Designing a minibinder against an L,D-transpeptidase domain

The target is an L,D-transpeptidase (L,D-TPase) catalytic domain-containing protein from Pseudomonadota. Its binding site is a few strands framed by loops, and the binder is a 90-residue helical miniprotein.

Target sequence: MARIGSGSPPPDAPLAQQADLVRVYKSERRMVLLKGDVPISTYRISLGQAADAGRKQREGDEKTPEGRYEIDWRNPKSMAHLSLHISYPNPDDRRNAESNGFPPGGNIMIHGLQEAHRLWDWTDGCIAVTNTEMRDIWARVPNHTPIDIMP

Starting binder: MSERRRRRVIELKEKLARLAKRFPELEEVVERLNRVGPGEISEDDLKIILGEMKRLLRVAKAKNERAAERDIAGLIEMLRKMIRQQEEER

A model of the two together, with the target as the first chain:
């Protein structure tokens, strides 16, 4: 991988090649881009260090969320090359955290910096892919694309 | 906000630069961070750096590098404080 990247985003892919749904299977460490129920891309992902302990419940728990969200913001200047912000917390997450007396946290993203030869979970809850994969995802996933994060 | 936040970002940059001498994989993070002004570091960026520090803590523990463990643990605490401060200011 190049030592220094500027983080310049690629142009958006043609509409026919853009996803209308992102689906994450946490147990499989797999993320799938879908268009009309047809997979158009699949990625091996890394998750939060405590991702196997269930859905994210509070700031700092190192868990990756589970539920329905959307990509609500895209950052072409991310420290992690590029990032797509996930709309965590949703109303259910907020209710769950409130019932337990904790803030739900935030700042959950799909981002780069995953090393291809390291396939273990290392984030604070985000979903990490390689920089090359992140550029492909960026081109295919516009703002407001729904994302389903499954156990 | 304030001069205190700017000082913390400068301190973060300095500590990360020193750590990068021991962990070359941090060089890219440091270089990206150096392109950003103190008031331009987002909470998202701080959480990304926090994840990197937790990963390095795991590596340092596996290698029994106690001085590195102590330094990384200190950075983790500093990052948590910075994130908490930004949340309170929103």
């Amino acid at each position: 991988m190049a030592r220094i990247g500027s983080g310049s985003p690629p142009p958006d892919a043609p509409l026919a090649q853009q996803a209308d749904l992102v689906r994450v299977y946490k147990s499989e460490r797999r993320m799938v881009l879908l268009k009309g129920d047809v997979p158009i891309s699949t990625y091996r992902i890394s998750l939060g260090q405590a991702a196997d302990a269930g859905r994210k419940q509070r700031e700092g728990d190192e868990k990756t969320p589970e539920g329905r969200y959307e990509i609500d913001w895209r950052n072409p200047k991310s420290m992690a090359h590029l990032s797509l912000h996930i709309s965590y917390p949703n109303p259910d997450d907020r209710r769950n955290a409130e019932s337990n007396g904790f803030p739900p946290g935030g700042n959950i993203m799909i981002h780069g910096l995953q090393e291809a030869h390291r396939l273990w979970d290392w984030t604070d809850g985000c979903i990490a892919v390689t920089n090359t994969e992140m550029r492909d995802i960026w081109a295919r996933v516009p703002n407001h694309t729904p994302i389903d994060i499954m156990p | 906000m304030s001069e205190r936040r700017r000082r913390r970002v400068i301190e973060l940059k300095e500590k990360l630069a020193r750590l990068a001498k021991r962990f070359p994989e941090l060089e890219e993070v440091v270089e990206r961070l150096n392109r950003v002004g103190p008031g331009e570091i987002s909470e998202d960026d701080l959480k990304i750096i926090l994840g990197e520090m937790k990963r390095l803590l795991r590596v340092a523990k596996a290698k029994n590098e106690r001085a590195a463990e102590r330094d990384i643990a200190g950075l983790i605490e500093m990052l948590r404080k910075m994130i908490r401060q930004q949340e309170e200011e929103r």

Every structure here is computed, and the binding outcomes are judged from those predicted interfaces rather than measured.

At the start, the binder lies along the site mainly through helix 3, with help from helix 2. Binder I48 sits among target M79, A80, M109 and H111, while binder K47 and K54 pair with acidic target residues. Each step modifies the best design so far, which we call the parent.

1. We begin with D44E and E52F in helix 3. Binder D44 hydrogen-bonds to target N107 and rests against M109, while binder E52 only grazes target L113 and W122. Once both are introduced, the design is predicted to bind much more tightly, and it becomes the parent. E44 now hydrogen-bonds to target N75 and S83, and F52 lies against target L113 and W122. Probably the longer acid reaches polar partners that aspartate cannot, and the ring suits a hydrophobic patch better than a charge does, though their contributions cannot be separated.

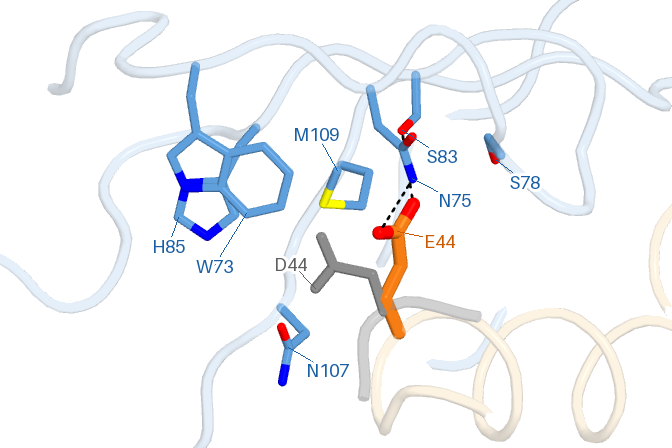
D44E near target N75, S83, N107 and M109, with the old side chain gray, the new one orange and target residues blue. Only one of the repeated predictions is pictured each time, with dashes for its possible hydrogen bonds; the text follows the consensus of the predictions, so the two can differ.

2. Next come F52Y and K54R. F52 covers target L113 and W122, and K54 forms a salt bridge with target E62. Should the binder carry both, its predicted affinity falls sharply, so the parent stays. Y52 hydrogen-bonds to target E115 but leaves L113, and R54 bridges target E62 and D124. Elsewhere, binder R32 and R55 each lose a hydrogen bond to the target backbone. The new polar contacts may come at the expense of the overall fit.

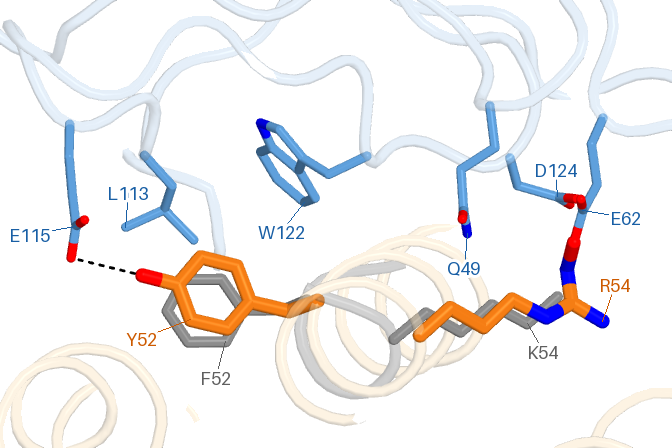
K54R and F52Y with target Q49, E62, L113, E115, W122 and D124.

3. This step pairs F52I, on the same patch, with E87K in helix 4, where the glutamate sits against the like-charged target E59. The variant's computed affinity is maintained, and the parent is kept. I52 touches only target W122, while K87 makes a salt bridge with target E59. Poorer packing and better charge matching may cancel, or neither may matter much.

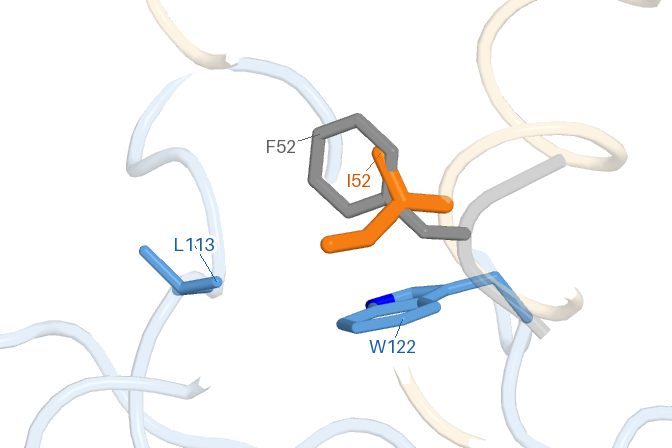
F52I beside target L113 and W122.

4. Here R35Y, E44T, D45P and E87M enter together. Binder R35 bonds to the backbone of target S6, E44 to target N75 and S83, D45 rests on target M79, and E87 adjoins target E59. After these substitutions, the model shows a large loss in affinity, and they are dropped. No reliable pose emerges. A proline in helix 3 and a shorter side chain at 44 are plausible causes, but neither is isolated.

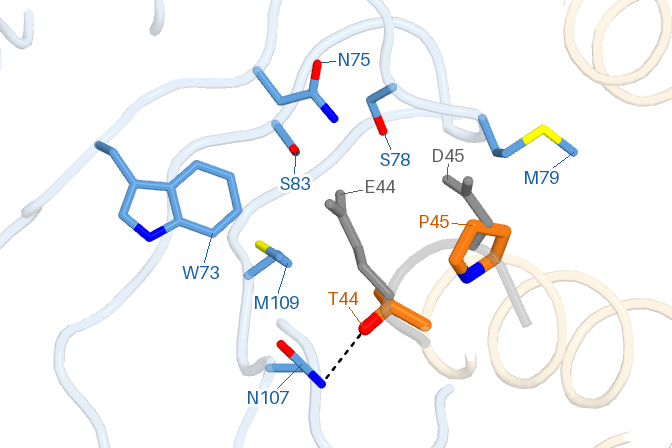
E44T and D45P near target N75, M79, S83, N107 and M109.

5. E25L acts alone, replacing a helix 2 glutamate that lies near target E115. Predicted affinity after this substitution is greatly reduced, so E25 stays. The leucine leans on target R118, while binder R32, V36 and R55 lose their contacts with target S6, M79 and L113, respectively. Removing a like charge ought to help, so the local chemistry does not explain the result; the binder may simply seat differently.

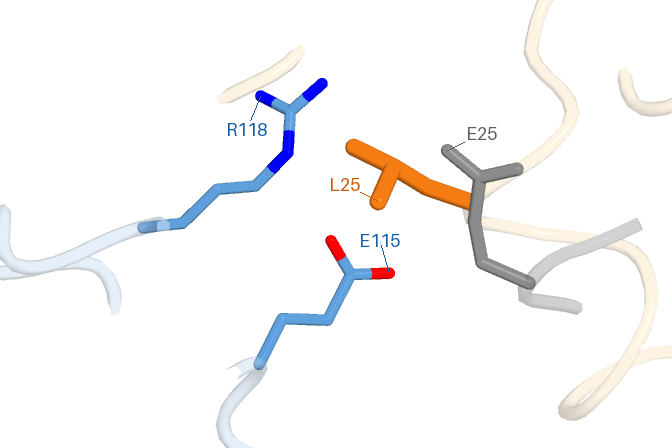
E25L with target E115 and R118.

6. Now we take R32S, E43H, G51F and K54N. Binder R32 hydrogen-bonds to target G5, S6, S78 and H81, E43 is near target E59, G51 brushes target W122, and K54 pairs with target E62. With these introduced, the computed affinity falls steeply, and the parent stands. The binder finds no convincing placement. A ring may not fit where glycine was, and asparagine cannot keep the salt bridge, but any of the changes could contribute.

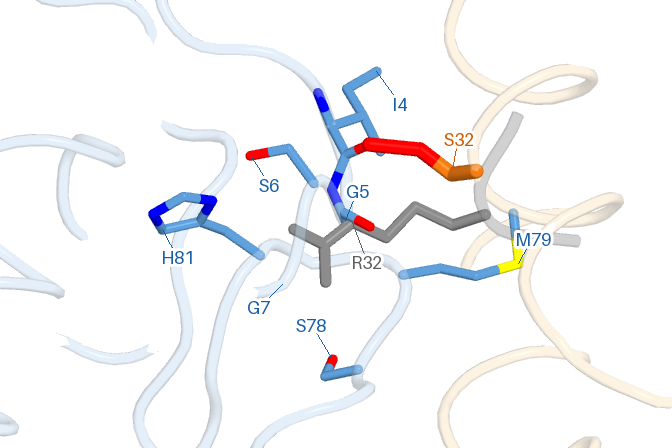
R32S near target G5, S6, S78, M79 and H81.

7. This step combines R5L, R55F, V59R and E87R. Binder R5 has no stable target contact, R55 bonds to the backbone of target L113 and lies on W120 and W122, V59 touches target R118 and W120, and E87 adjoins target E59. Once they are introduced, the design becomes a tighter binder in the model, and it is the new parent. The pose shifts. F55 rests on both tryptophans, R87 forms a salt bridge with target E59, and binder E28 arrives at target L113. Binder L5 and R59 make no lasting contact. Aromatic packing and charge matching are the likeliest sources of the gain, although the credit belongs to the set.

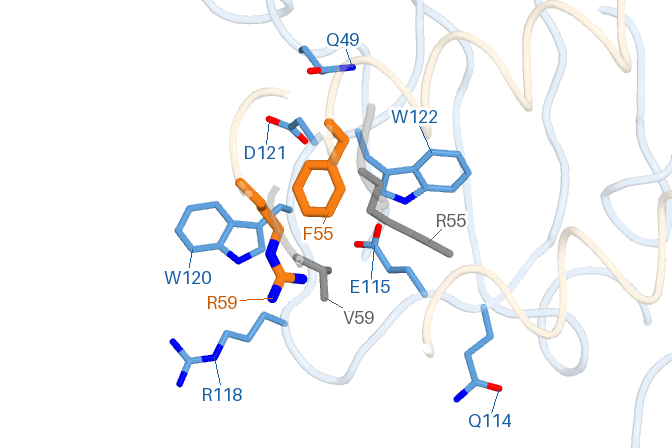
R55F and V59R near target Q49, R118, W120 and W122.

8. R32G removes a helix 2 side chain that now bonds to the backbone of target G5 and M79 and lies against M79. With glycine here, predicted affinity rises, and the substitution is carried forward. G32 hardly reaches the target, but binder V36 settles on target M79 and binder E28 on target E115. Perhaps the arginine's bulk keeps helix 2 from seating well in this pose. This also cautions against blaming R32S for the loss in step 6.

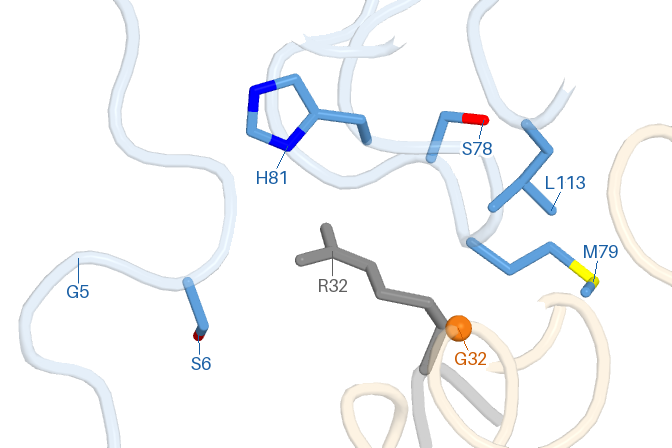
R32G near target G5, S6, S78, M79 and H81.

9. Next are L33F, E44R, I49V and F52Y. Binder L33 skims target M79 and I49 rests on it, E44 hydrogen-bonds to target N75, S78 and S83, and F52 covers target H117 and W122. The variant's modelled affinity decreases, so the parent remains. F33 and V49 both touch target M79, and Y52 adds a hydrogen bond to target H117. R44 turns to target D124 and the N107 backbone, abandoning the glutamate's partners. That exchange may be the cost, though tyrosine at 52 has again accompanied a loss.

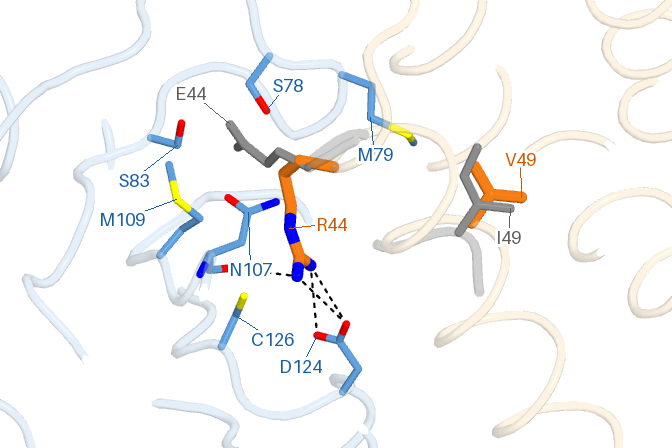
E44R and I49V with target S78, M79, S83, N107, M109 and D124.

10. V36L enlarges a binder loop residue that rests on target M79. After this substitution, the binder shows predicted parity with the parent, which is kept. L36 also reaches target K77, and binder E40 forms a salt bridge with that lysine. These additions are probably too exposed to count for much.

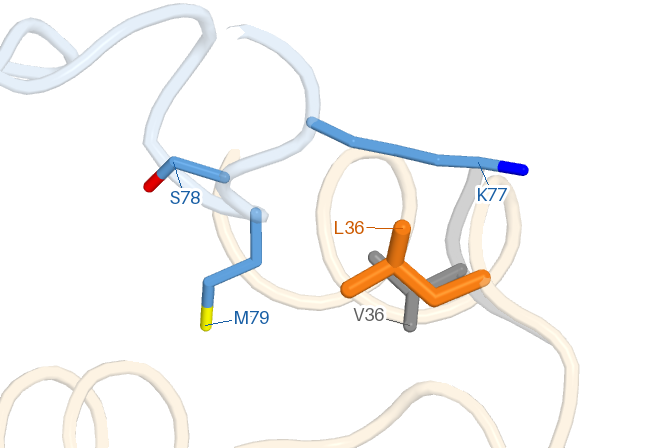
V36L beside target K77, S78 and M79.

11. I48E changes the helix 3 residue nestled among target M79, H111 and W122. Computed affinity is drastically reduced, and the isoleucine stays. The model no longer settles on a trustworthy pose. The likely reason is that a carboxylate is costly to bury among these largely nonpolar side chains.

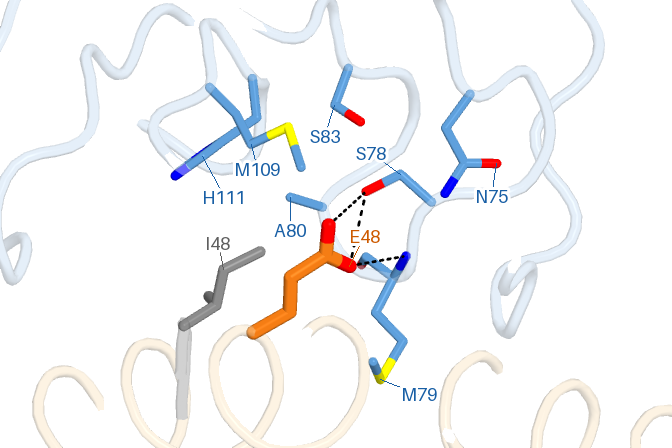
I48E among target M79, A80, M109 and H111.

12. V36L returns, now with I72V in helix 4. V36 touches target M79, whereas I72 has no regular target contact. With both introduced, predicted affinity holds steady, and neither is adopted. The contacts with target K77 reappear, and V72 stays out of the interface, which suggests that trimming it makes little difference.

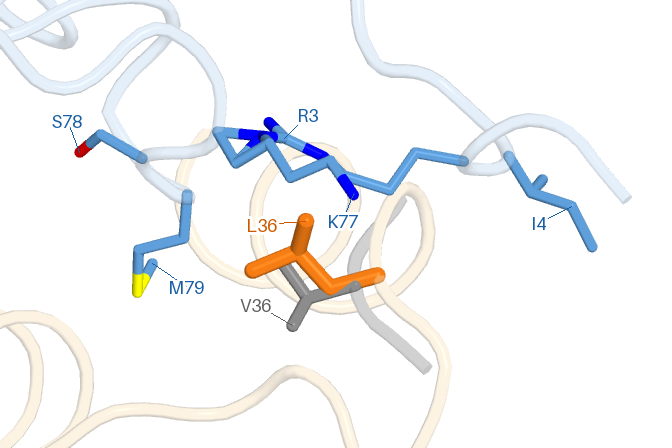
V36L with target R3, I4, K77, S78 and M79.

13. This step brings V29M, R35H, E43D and E44N. Binder V29 grazes target M79 and L113, R35 grazes target R3, E43 bonds to target N107, and E44 to target N75, S78 and S83. Once these are introduced, the design is a weaker binder by prediction, and it is set aside. M29 meets target M79, H35 meets target G5, and D43 keeps its bond. N44 bonds to the target N107 backbone instead of the glutamate's partners, and binder I48 loses target M79. The shorter, neutral side chain at 44 is a reasonable suspect.

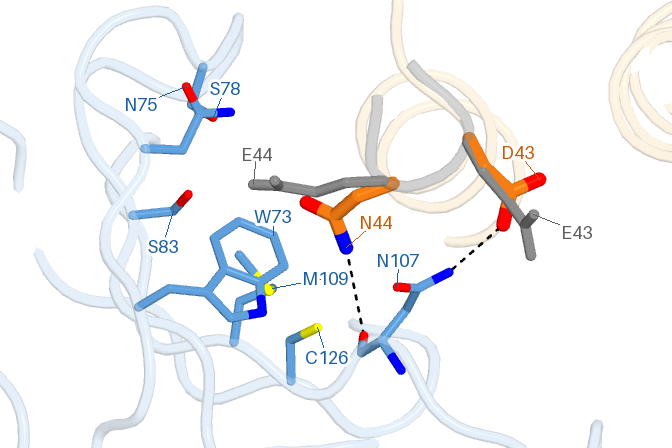
E44N and E43D near target N75, S78, S83, N107 and M109.

14. Now come L33I, E44T, D45M and I48H. Binder L33, D45 and I48 all meet target M79, with D45 also bonding to its backbone, and E44 holds target N75, S78 and S83. Should the binder carry this set, its expected affinity drops steeply, so the parent is unchanged. No dependable pose is found. A polar residue at 48 echoes step 11, and threonine at 44 echoes step 4; either could be responsible.

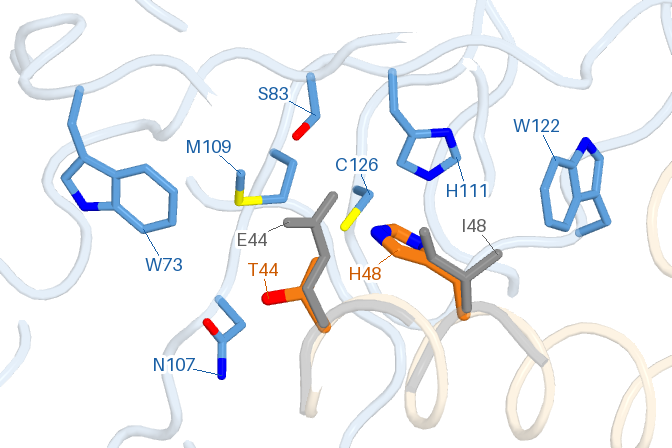
I48H and E44T, laid onto the parent's pose, near target S83, M109, H111 and W122.

15. Here the substitutions are E28Q, L33K, I49E and F52L. Binder E28 lies on target L113 and bonds to the backbone of E115 and A116. Binder L33 skims target M79, I49 rests on it, and F52 covers target H117 and W122. The variant's predicted affinity decreases, and it is not kept. Q28 loses the backbone bonds and binder I48 loses target M79, while K33, E49 and L52 keep their predecessors' partners. The missing bonds, or the new charges beside the methionine, could account for it.

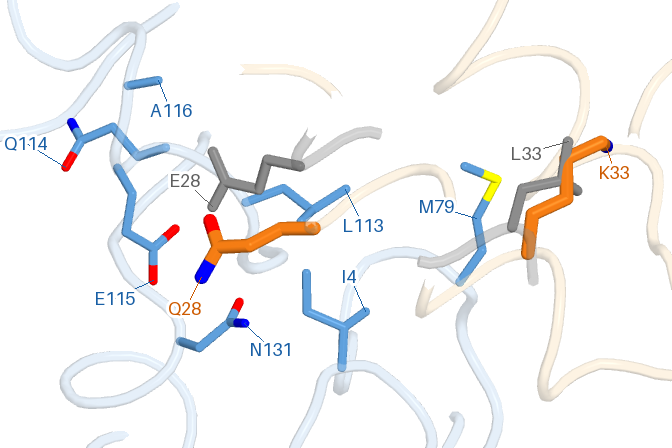
E28Q and L33K near target M79, L113, E115 and A116.

16. This step makes R35K, E44H, K54R and R58K. Binder R35 brushes target R3, E44 holds its polar partners, K54 bridges target E62 and D124, and R58 engages target Q49 and E62. After these substitutions, the model shows a large loss in affinity, and the parent stays. K35 bonds to the backbone of target I4. H44 lies against target N107, M109, H111 and C126 without the glutamate's hydrogen bonds, R54 loses target D124, and K58 loses target E62. Each exchange looks conservative apart from E44H, yet together they appear to thin the polar network.

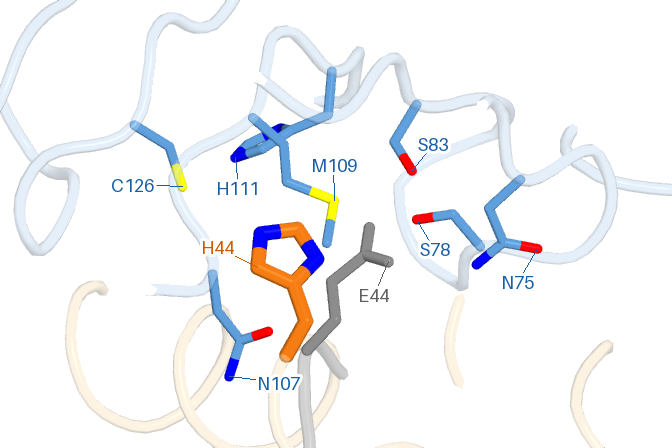
E44H among target N75, S78, S83, N107, M109, H111 and C126.

17. R35K now appears with L50K in helix 3. R35 only skims target R3, and L50 makes no consistent target contact. Predicted affinity is essentially unchanged, so the parent is retained. K35 sits near the like-charged target R3, K50 stays clear of the target, and binder K54 loses target D124. This suggests that neither R35K nor that lost salt bridge alone explains step 16.

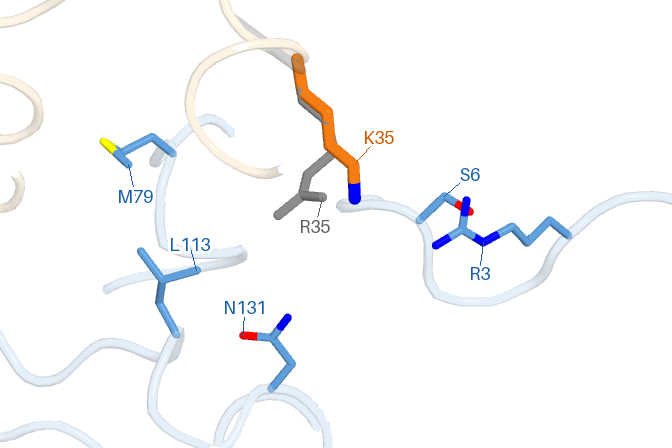
R35K with target R3, S6, M79, L113 and N131.

The best design is the one from step 8, carrying R5L, R32G, D44E, E52F, R55F, V59R and E87R. It is predicted to bind far better than the start, with a confidently modelled interface.

Final binder: MSERLRRRVIELKEKLARLAKRFPELEEVVEGLNRVGPGEISEEDLKIILGFMKFLLRRAKAKNERAAERDIAGLIEMLRKMIRQQREER

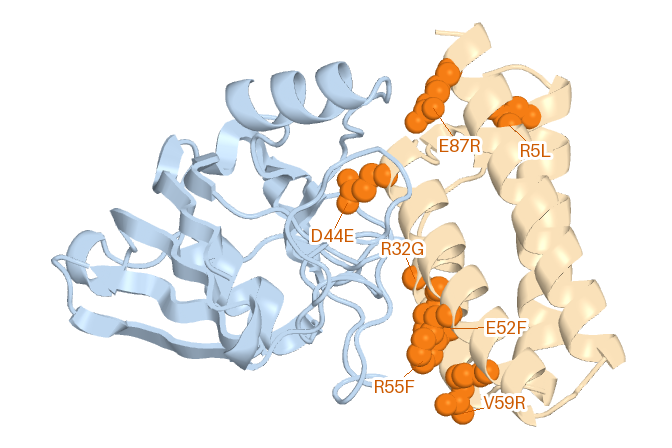
The whole final complex, with the target pale blue, the binder pale orange and side chains that differ from the start as orange spheres.

For this target, the predictions favor a helix 3 with a hydrophobic center and polar flanks. The center is isoleucine at 48 against target M79, H111 and W122, with phenylalanines at 52 and 55 over target H117, W120 and W122. On one flank, binder E44 hydrogen-bonds to target N75, S78 and S83; every variant replacing it fares worse, though always with other changes. Basic residues at binder 47, 54, 58 and 87 meet target E59, E62 and D124. In helix 2, the models prefer glycine to arginine at 32 and favor keeping E25 and E28.

The predictions argue most directly against an acid at binder 48 and leucine at 25. Tyrosine at 52, arginine at 54, and proline at 45 or bulk at 51 are suspect, but appear only in combinations. Modest changes at 35, 36, 50 and 72 look tolerated, and extra peripheral contacts need not bring any predicted gain.